# Fitting a nanobody to a helix and tail of glutaredoxin

This site on glutaredoxin posed a problem of mixed chemistry: a helical surface where nonpolar side chains lay among charged ones, beside a tail rich in alanine and serine that offered little to grip. All structures and binding effects described here came from computational prediction, not from experiment.

Target sequence: MAMNKAKELVSTNPVVVFSKTSCPFCVKVKQLLNQLGAKYTTVELDTEKDGGEIQSALHEWTGQRTVPNVFIGGNHIGGCDKTTGMHQEGKLVPLLADAGAVASASASA

Starting nanobody: EVQLVESGGGLVQAGGSLRLFCAASGFTFSAAMMAWLRQAPGKRREWVALITSRGRTLYAKSVKDRFTISRDNAKNTVSLQMNSLKPEDTAIYFCAKYSKINGLPDLSWGQGTQVTVSS

Backbone model:
Amino acid sequence: MAMNKAKELVSTNPVVVFSKTSCPFCVKVKQLLNQLGAKYTTVELDTEKDGGEIQSALHEWTGQRTVPNVFIGGNHIGGCDKTTGMHQEGKLVPLLADAGAVASASASA
Amino acid sequence: EVQLVESGGGLVQAGGSLRLFCAASGFTFSAAMMAWLRQAPGKRREWVALITSRGRTLYAKSVKDRFTISRDNAKNTVSLQMNSLKPEDTAIYFCAKYSKINGLPDLSWGQGTQVTVSS
């Protein structure tokens, strides 16, 4: 079931970005994570066979219909605005470090 | 109640050095991830450096190899050694305590200390 797949991905990976390849906000979130040297797992819902079912499960689980849909350390963060907002408040890098997603690379301000 | 008091700021010429200190109280310091952030005039607050409870450090690219964060768990202090200072390092520097509230990040920070780097 797509719900179990989504929950397993989130629980087994430090950062999961549910994304679509055509989504500019998804690109922005990935660029930010790359800039910070973060390790993340991407699920491209527009190329996944069960992408629609996964997106519906995420909506049921978190209340969020949209992509990007970001999870860090098993916790729902939100979309592009929430993720970039956390970074602007200085909260994102500490959260990534706490989740084990930033290992040895320098982070950009 | 969490209290963070920054000190050690001042006016310094480019290429110079400065050491910031943060006195912490109101929480179990040795278990906390601590950070320094800065805010330049007209700019957003940005992350500068962090140190985990186990002593692991991370730095923003703009300050890596010039700044060193350290902690002293016996004195409940965090320090930021700043070398090779540049005018773009001019900012108010904030010491911060990281915590998670319901799985979401939260930062407590002090009033900050001004660092001014003249050319």

Numbering runs sequentially along each chain and follows no antibody scheme. Mutated residues always belong to the binder, whose three variable loops are CDR1, CDR2 and CDR3. Each round was compared with the parent, the best design up to that point.

## Round 1

Leu58 to Ile changed a CDR2 residue resting on target Val102, and Lys100 to Ile changed a CDR3 residue salt-bridged to target Asp98. The pair was expected to hurt binding badly and was dropped. No reliable complex emerged, leaving the cause unclear.

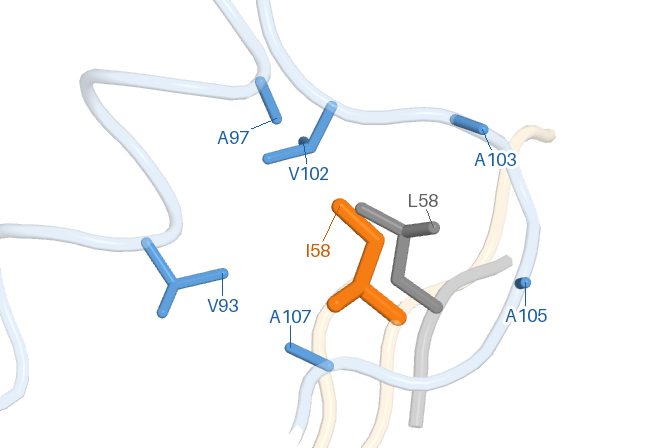
Leu58 to Ile, with the old side chain gray, the new one orange, and target residues including Ala97 and Val102 blue. Here and below, any dashes link polar atoms that lie close in one sampled model; only those that persist from model to model count as bonds in the text.

## Round 2

Leu50 to Met (CDR2) altered a contact with target Val93 and Pro94. Tyr98 to Leu (CDR3) replaced a ring that lay against target Pro94, Leu95 and Asp98, hydrogen-bonding to the last. Expected to hurt severely, both were discarded. The binder could not be placed dependably; loss of the ring's broad surface may have contributed.

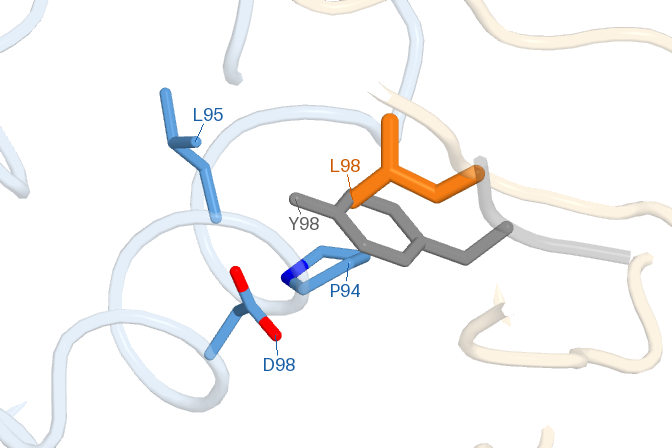
Tyr98 to Leu beside target Pro94, Leu95 and Asp98.

## Round 3

Leu58 to Ile, Tyr59 to His and Tyr98 to Phe changed, respectively, the contact with target Val102, a CDR2 residue backbone-bonded to target Ala107, and the ring on the target helix. Together they were expected to help, and this design became the parent.

Phe98 kept the ring's packing without its hydrogen bond, suggesting that the hydroxyl was dispensable. Ile58 still met target Val102, His59 grazed the tail, and binder Lys100 gained packing against target Asp98. No single mutation could be credited.

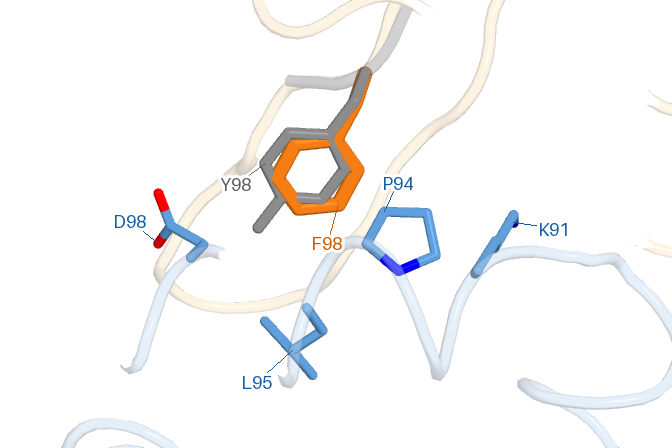
Tyr98 to Phe among target Lys91, Pro94, Leu95 and Asp98.

## Round 4

Arg56 to Phe and Ile58 to Phe changed two CDR2 partners of target Val102, the first hydrogen-bonded to its backbone. Leu104 to Asn changed a CDR3 residue grazing target His76, Ile77 and Met86. The set was expected to hurt greatly, so the parent stayed.

Phe56 met target Ala107, Phe58 spread across target Ala97 and Val102 through Ser104, and Asn104 made no lasting contact. The added packing perhaps failed to repay the lost hydrogen bond.

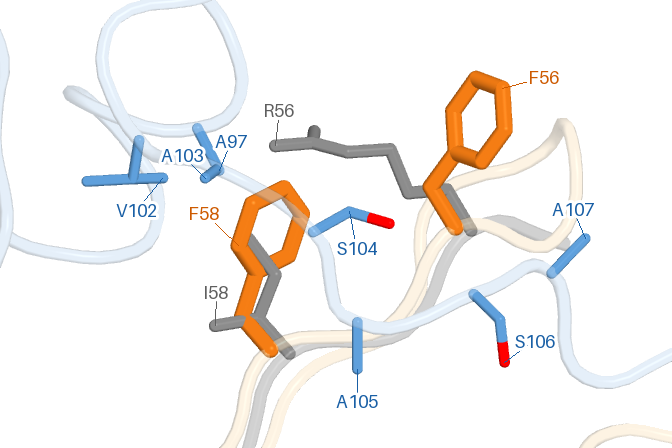
Arg56 to Phe and Ile58 to Phe near target Val102 and Ala107.

## Round 5

Leu50 to Ile, Ile58 to Trp and Pro105 to Leu came together. Leu50 had touched target Val93, Pro94 and Ala97; Ile58, target Val102; and CDR3's Pro105, target Met86, Lys91 and Leu95. The combination, expected to hurt badly, was rejected. No credible binding geometry remained, possibly through crowding or loss of proline's restraint on the loop.

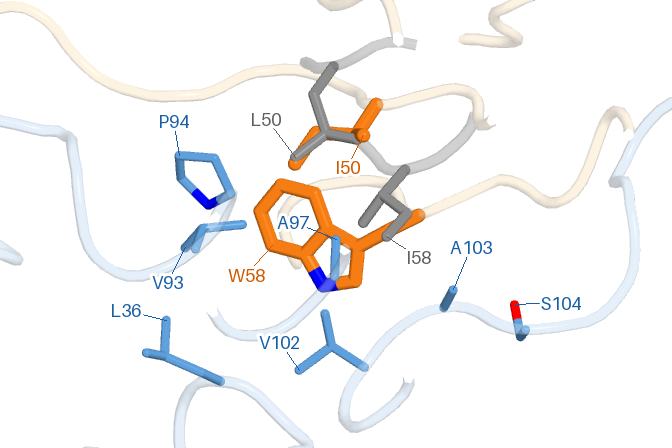
Leu50 to Ile and Ile58 to Trp near target Val93, Pro94 and Val102.

## Round 6

Arg56 to Gln replaced the donor to the target's Val102 backbone, while Gly103 to Thr added a side chain where CDR3 skimmed target Asn75 and Leu95. These were expected to hurt and were not kept. Thr103 packed against target Asn75, but Gln56 only brushed the tail, perhaps too short to preserve arginine's bond.

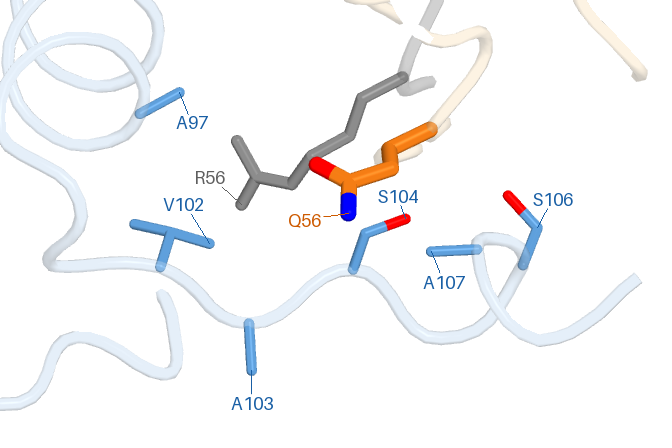
Arg56 to Gln near target Val102, Ser104 and Ser106.

## Round 7

Ile58 to Tyr, at target Val102, accompanied Gly103 to His, at the light contact with target Asn75 and Leu95. The parent remained, as the pair was expected to hurt. Tyr58 covered more of the tail and His103 hydrogen-bonded to target Asn75, but binder Lys100 lost its packing on target Asp98. The extra bulk may have shifted the fit.

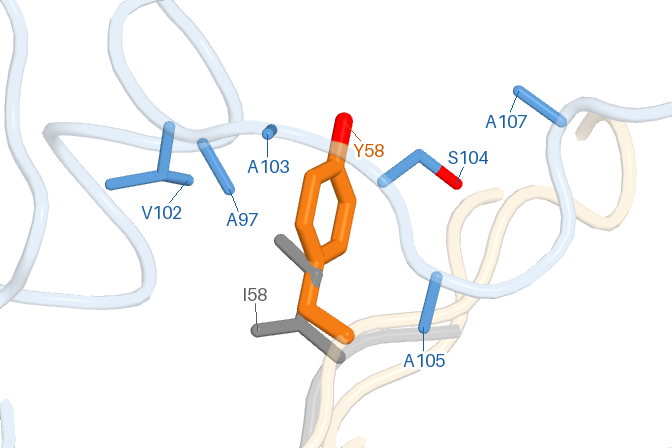
Ile58 to Tyr beside target Ala97, Val102, Ala103 and Ser104.

## Round 8

Leu50 to Ala shortened a side chain touching target Val93, Pro94 and Ala97, and His59 to Arg replaced one grazing target Ala105 and Ala107. This was expected to hurt and was set aside. Ala50 had no stable contact and Arg59 remained peripheral, pointing to lost nonpolar packing as a likely cost.

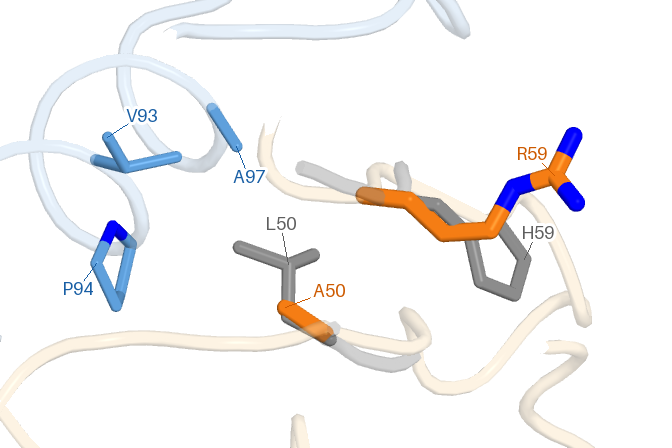
Leu50 to Ala and His59 to Arg, with target Val93, Pro94 and Ala97.

## Round 9

Ile58 to Leu restored the original partner of target Val102, while Leu107 to Phe changed a CDR3 residue against target Gly90 and Lys91. The mutations were expected to hurt, and neither was retained. Leu58 kept its contact and Phe107 lay on target Lys91 and Pro94, which did not explain the decline.

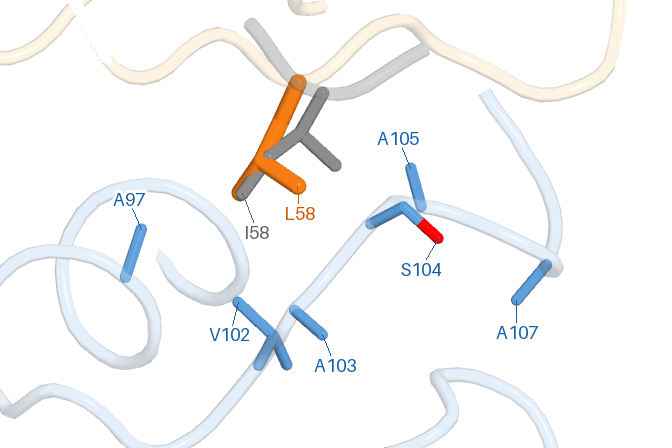
Ile58 to Leu near target Ala97 and Val102.

## Round 10

Lys100 to Ile was paired with Leu107 to Phe. The lysine had touched target Leu95 and salt-bridged to target Asp98; the leucine had met target Gly90 and Lys91. This pairing was expected to help and became the parent.

Ile100 packed against target Asn75 and Leu95, while Phe107 and binder framework residue Trp47 both reached target Pro94. Nonpolar packing plausibly outweighed the salt bridge, which water can weaken at a surface. Each mutation had earlier appeared in a losing design, so context seemed to matter.

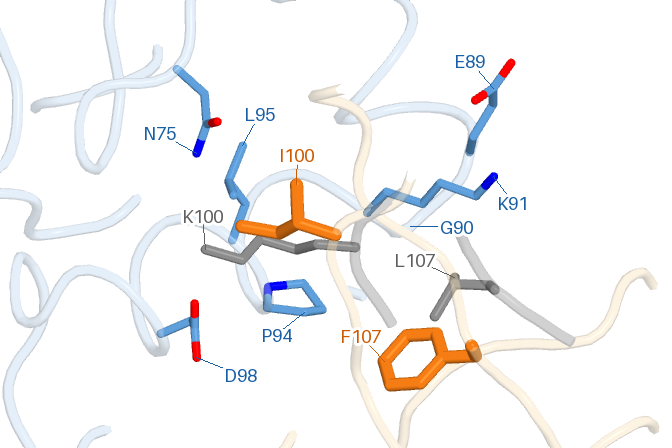
Lys100 to Ile and Leu107 to Phe around target Asn75, Pro94, Leu95 and Asp98.

## Round 11

Leu50 to Phe enlarged a neighbor of target Pro94, and Pro105 to Thr replaced the ring against target Met86, Lys91 and Leu95. They were expected to hurt severely and were dropped. The predicted arrangement was unreliable, as in the earlier round that changed both positions, so their effects could not be separated.

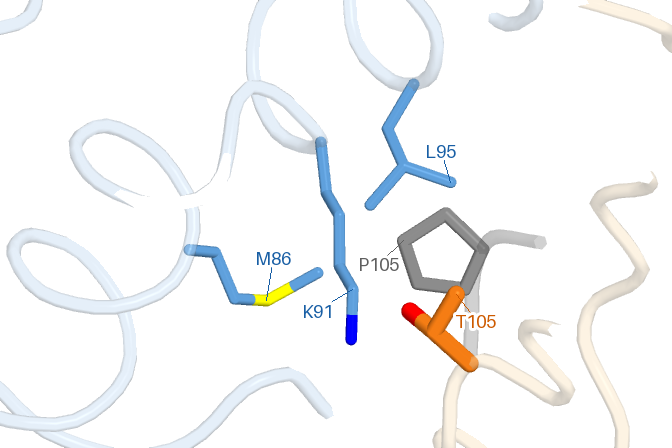
Pro105 to Thr beside target Met86, Lys91 and Leu95.

## Round 12

Leu50 to Tyr and Thr52 to Met changed CDR2 residues that touched target Pro94 and grazed target Ala97, respectively. Expected to hurt greatly, they were discarded. Tyr50 hydrogen-bonded to the target's Gly90 backbone and Met52 packed against target Ala97, but binder Ile58 lost target Ala97 and Val102. The larger residues probably displaced existing contacts.

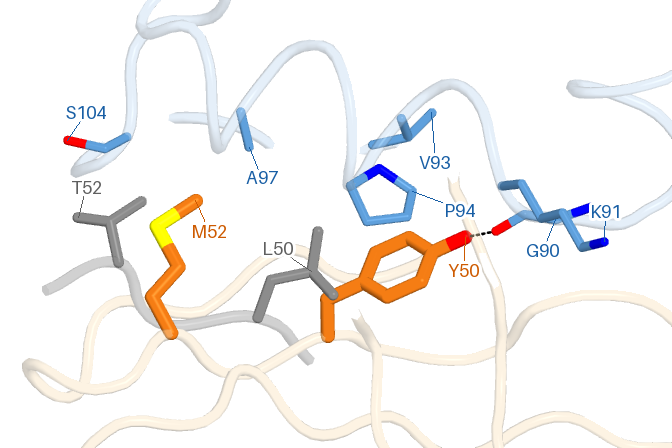
Leu50 to Tyr and Thr52 to Met near target Gly90, Pro94 and Ala97.

## Round 13

Ala31 to Thr changed a CDR1 residue without a steady partner, and His59 to Tyr changed one brushing target Ser106. Binding was expected to stay about the same, and the parent stood. Thr31 remained unengaged and Tyr59 only skimmed the tail, consistent with minor roles for both side chains.

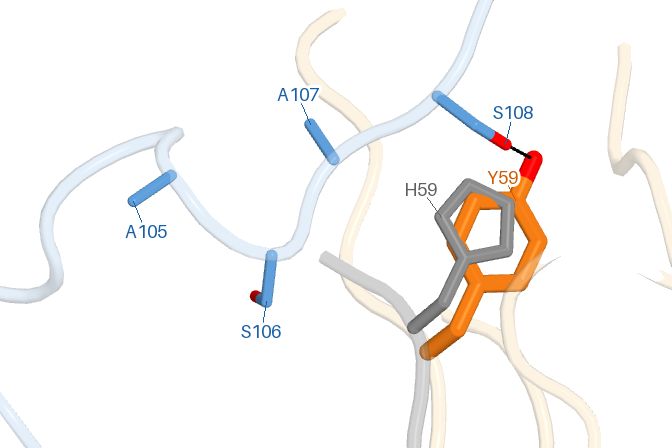
His59 to Tyr alongside target Ala105 through Ser108.

## Round 14

Leu50 to Tyr, at target Pro94, was combined with Arg54 to Trp, at a CDR2 position lacking stable contact. The pair was expected to hurt badly and was rejected. No trustworthy complex resulted, though the recurrence of Tyr50 suggested poor tolerance of a ring there.

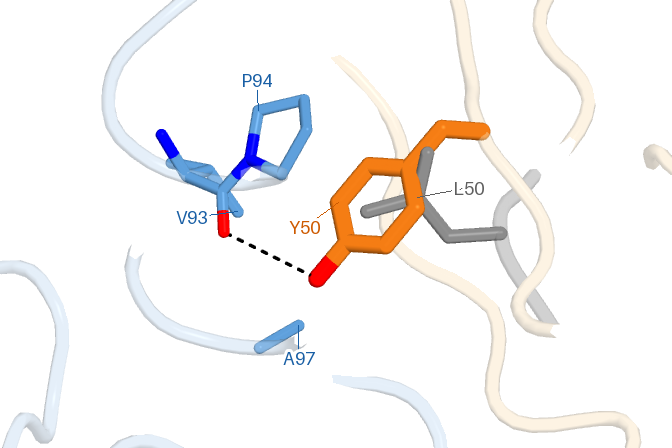
Leu50 to Tyr beside target Val93, Pro94 and Ala97.

## Round 15

Ile58 to Thr altered the contact with target Ala97 and Val102, while Asp106 to Tyr changed an unengaged CDR3 residue. The parent stayed, because these were expected to hurt greatly. Tyr106 found no partner, and the smaller, polar Thr58 made only glancing contacts, possibly leaving this nonpolar patch poorly covered.

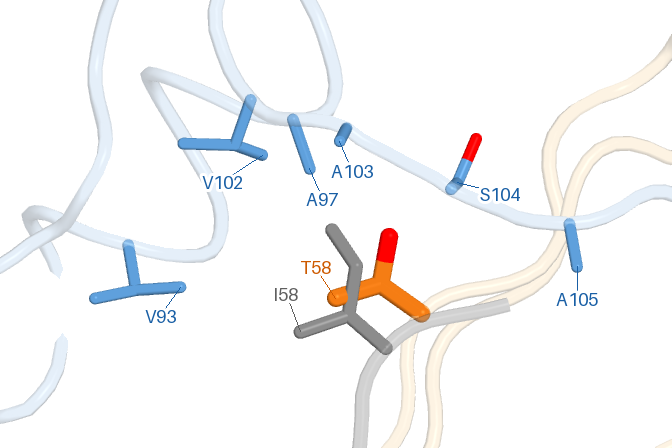
Ile58 to Thr near target Val93, Ala97 and Val102.

## Round 16

Ile58 to Val changed the same contact, alongside His59 to Asn and Leu104 to Met, at positions grazing target Ser106 and Met86, respectively. The set was expected neither to help nor to hurt appreciably and was not adopted. Val58 touched the target only lightly, perhaps offset by Asn59's backbone bond to target Ala107 and Met104's packing against target Met86.

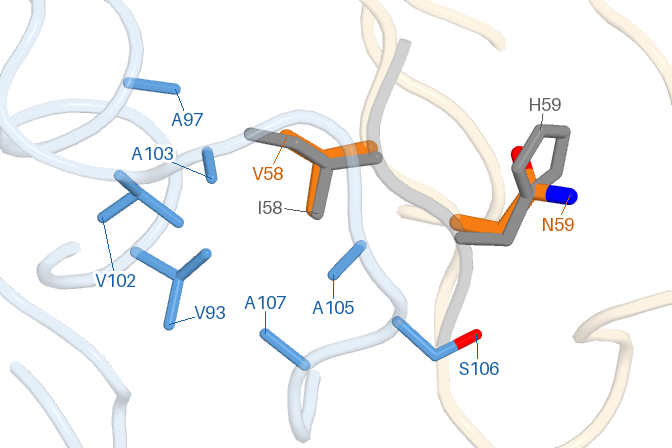
Ile58 to Val and His59 to Asn near target Ala97, Val102 and Ala107.

## Round 17

Thr52 to His and Gly103 to Pro changed residues lightly touching target Ala97 and Asn75, respectively. They were expected to hurt and were dropped. His52 stayed marginal and Pro103 had no steady partner, although binder Asp106 gained a salt bridge to target Lys91. Every design replacing Gly103 had fared worse, so its flexibility may have mattered.

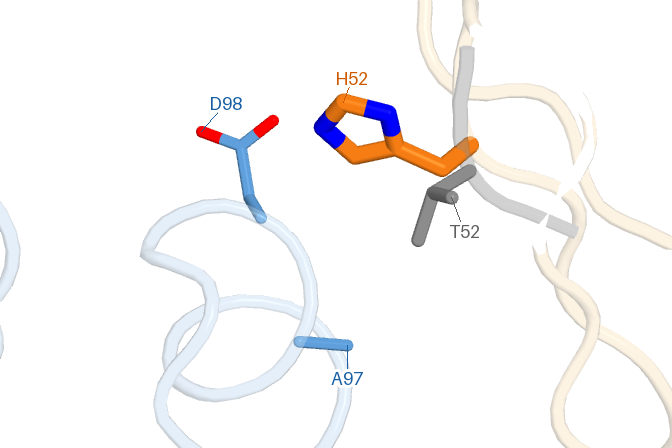
Thr52 to His beside target Ala97 and Asp98.

## Round 18

Asn102 to Asp and Asp106 to Val moved a negative charge between CDR3 positions that lacked stable target contacts. The change was expected to help, and both mutations entered the parent. Neither new residue engaged the target. Elsewhere, binder Ile58 and Lys61 gained packing against target Ser106 and Ala107, respectively, while binder Ile100 lost target Asn75. The benefit was presumably indirect.

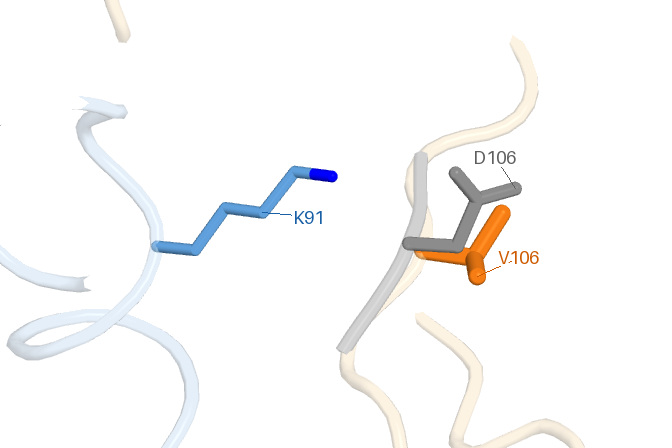
Asp106 to Val, with target Lys91.

## Round 19

Ile58 to Phe changed the residue against target Ala97, Val102 and Ser106, and Phe98 to Tyr restored the hydroxyl on the ring facing target Pro94, Leu95 and Asp98. Expected to hurt severely, the pair was discarded.

Tyr98 packed as before without regaining its hydrogen bond, and Phe58 exchanged target Ser106 for Ser104. Binder Met33 lost target Ala97, and binder His59 lost a backbone bond to target Ala105, suggesting that bulk at position 58 disturbed the fit.

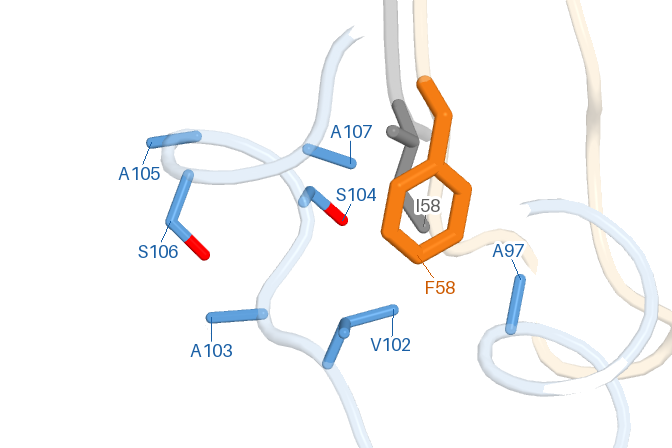
Ile58 to Phe near target Ala97, Val102 and Ser104.

## The best design and what the site favors

The round 18 design was best overall, with predicted binding far better than at the start. It carried Ile58, His59, Phe98, Ile100, Asp102, Val106 and Phe107.

Final sequence: EVQLVESGGGLVQAGGSLRLFCAASGFTFSAAMMAWLRQAPGKRREWVALITSRGRTIHAKSVKDRFTISRDNAKNTVSLQMNSLKPEDTAIYFCAKFSIIDGLPVFSWGQGTQVTVSS

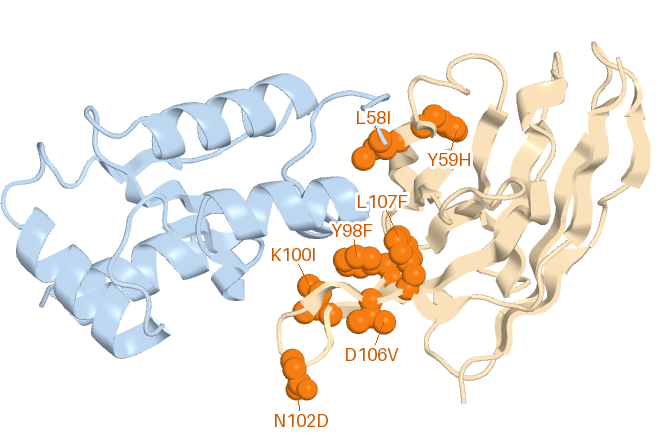
The final complex, with the target pale blue, the binder pale orange, and side chains differing from the start as orange spheres.

The predictions favored nonpolar coverage of the target helix around Pro94 and Leu95. The binder supplied this through aromatic Trp47, Phe98 and Phe107, together with Met33, Leu50, Ile100 and Pro105. Neither a hydroxyl at binder position 98 nor a positive charge at 100 was required. Along the target's tail, the models favored a compact, branched Ile58 and hydrogen bonds to the target backbone, made by the binder's Arg56 side chain and its main chain at positions 59 and 61.

They disfavored designs with aromatic residues or threonine at binder position 58, or with replacements of Leu50, Arg56, Gly103 or Pro105, although none of these changes was tested alone. Preserving the close fit across helix and tail appeared to matter more than adding contacts with larger side chains.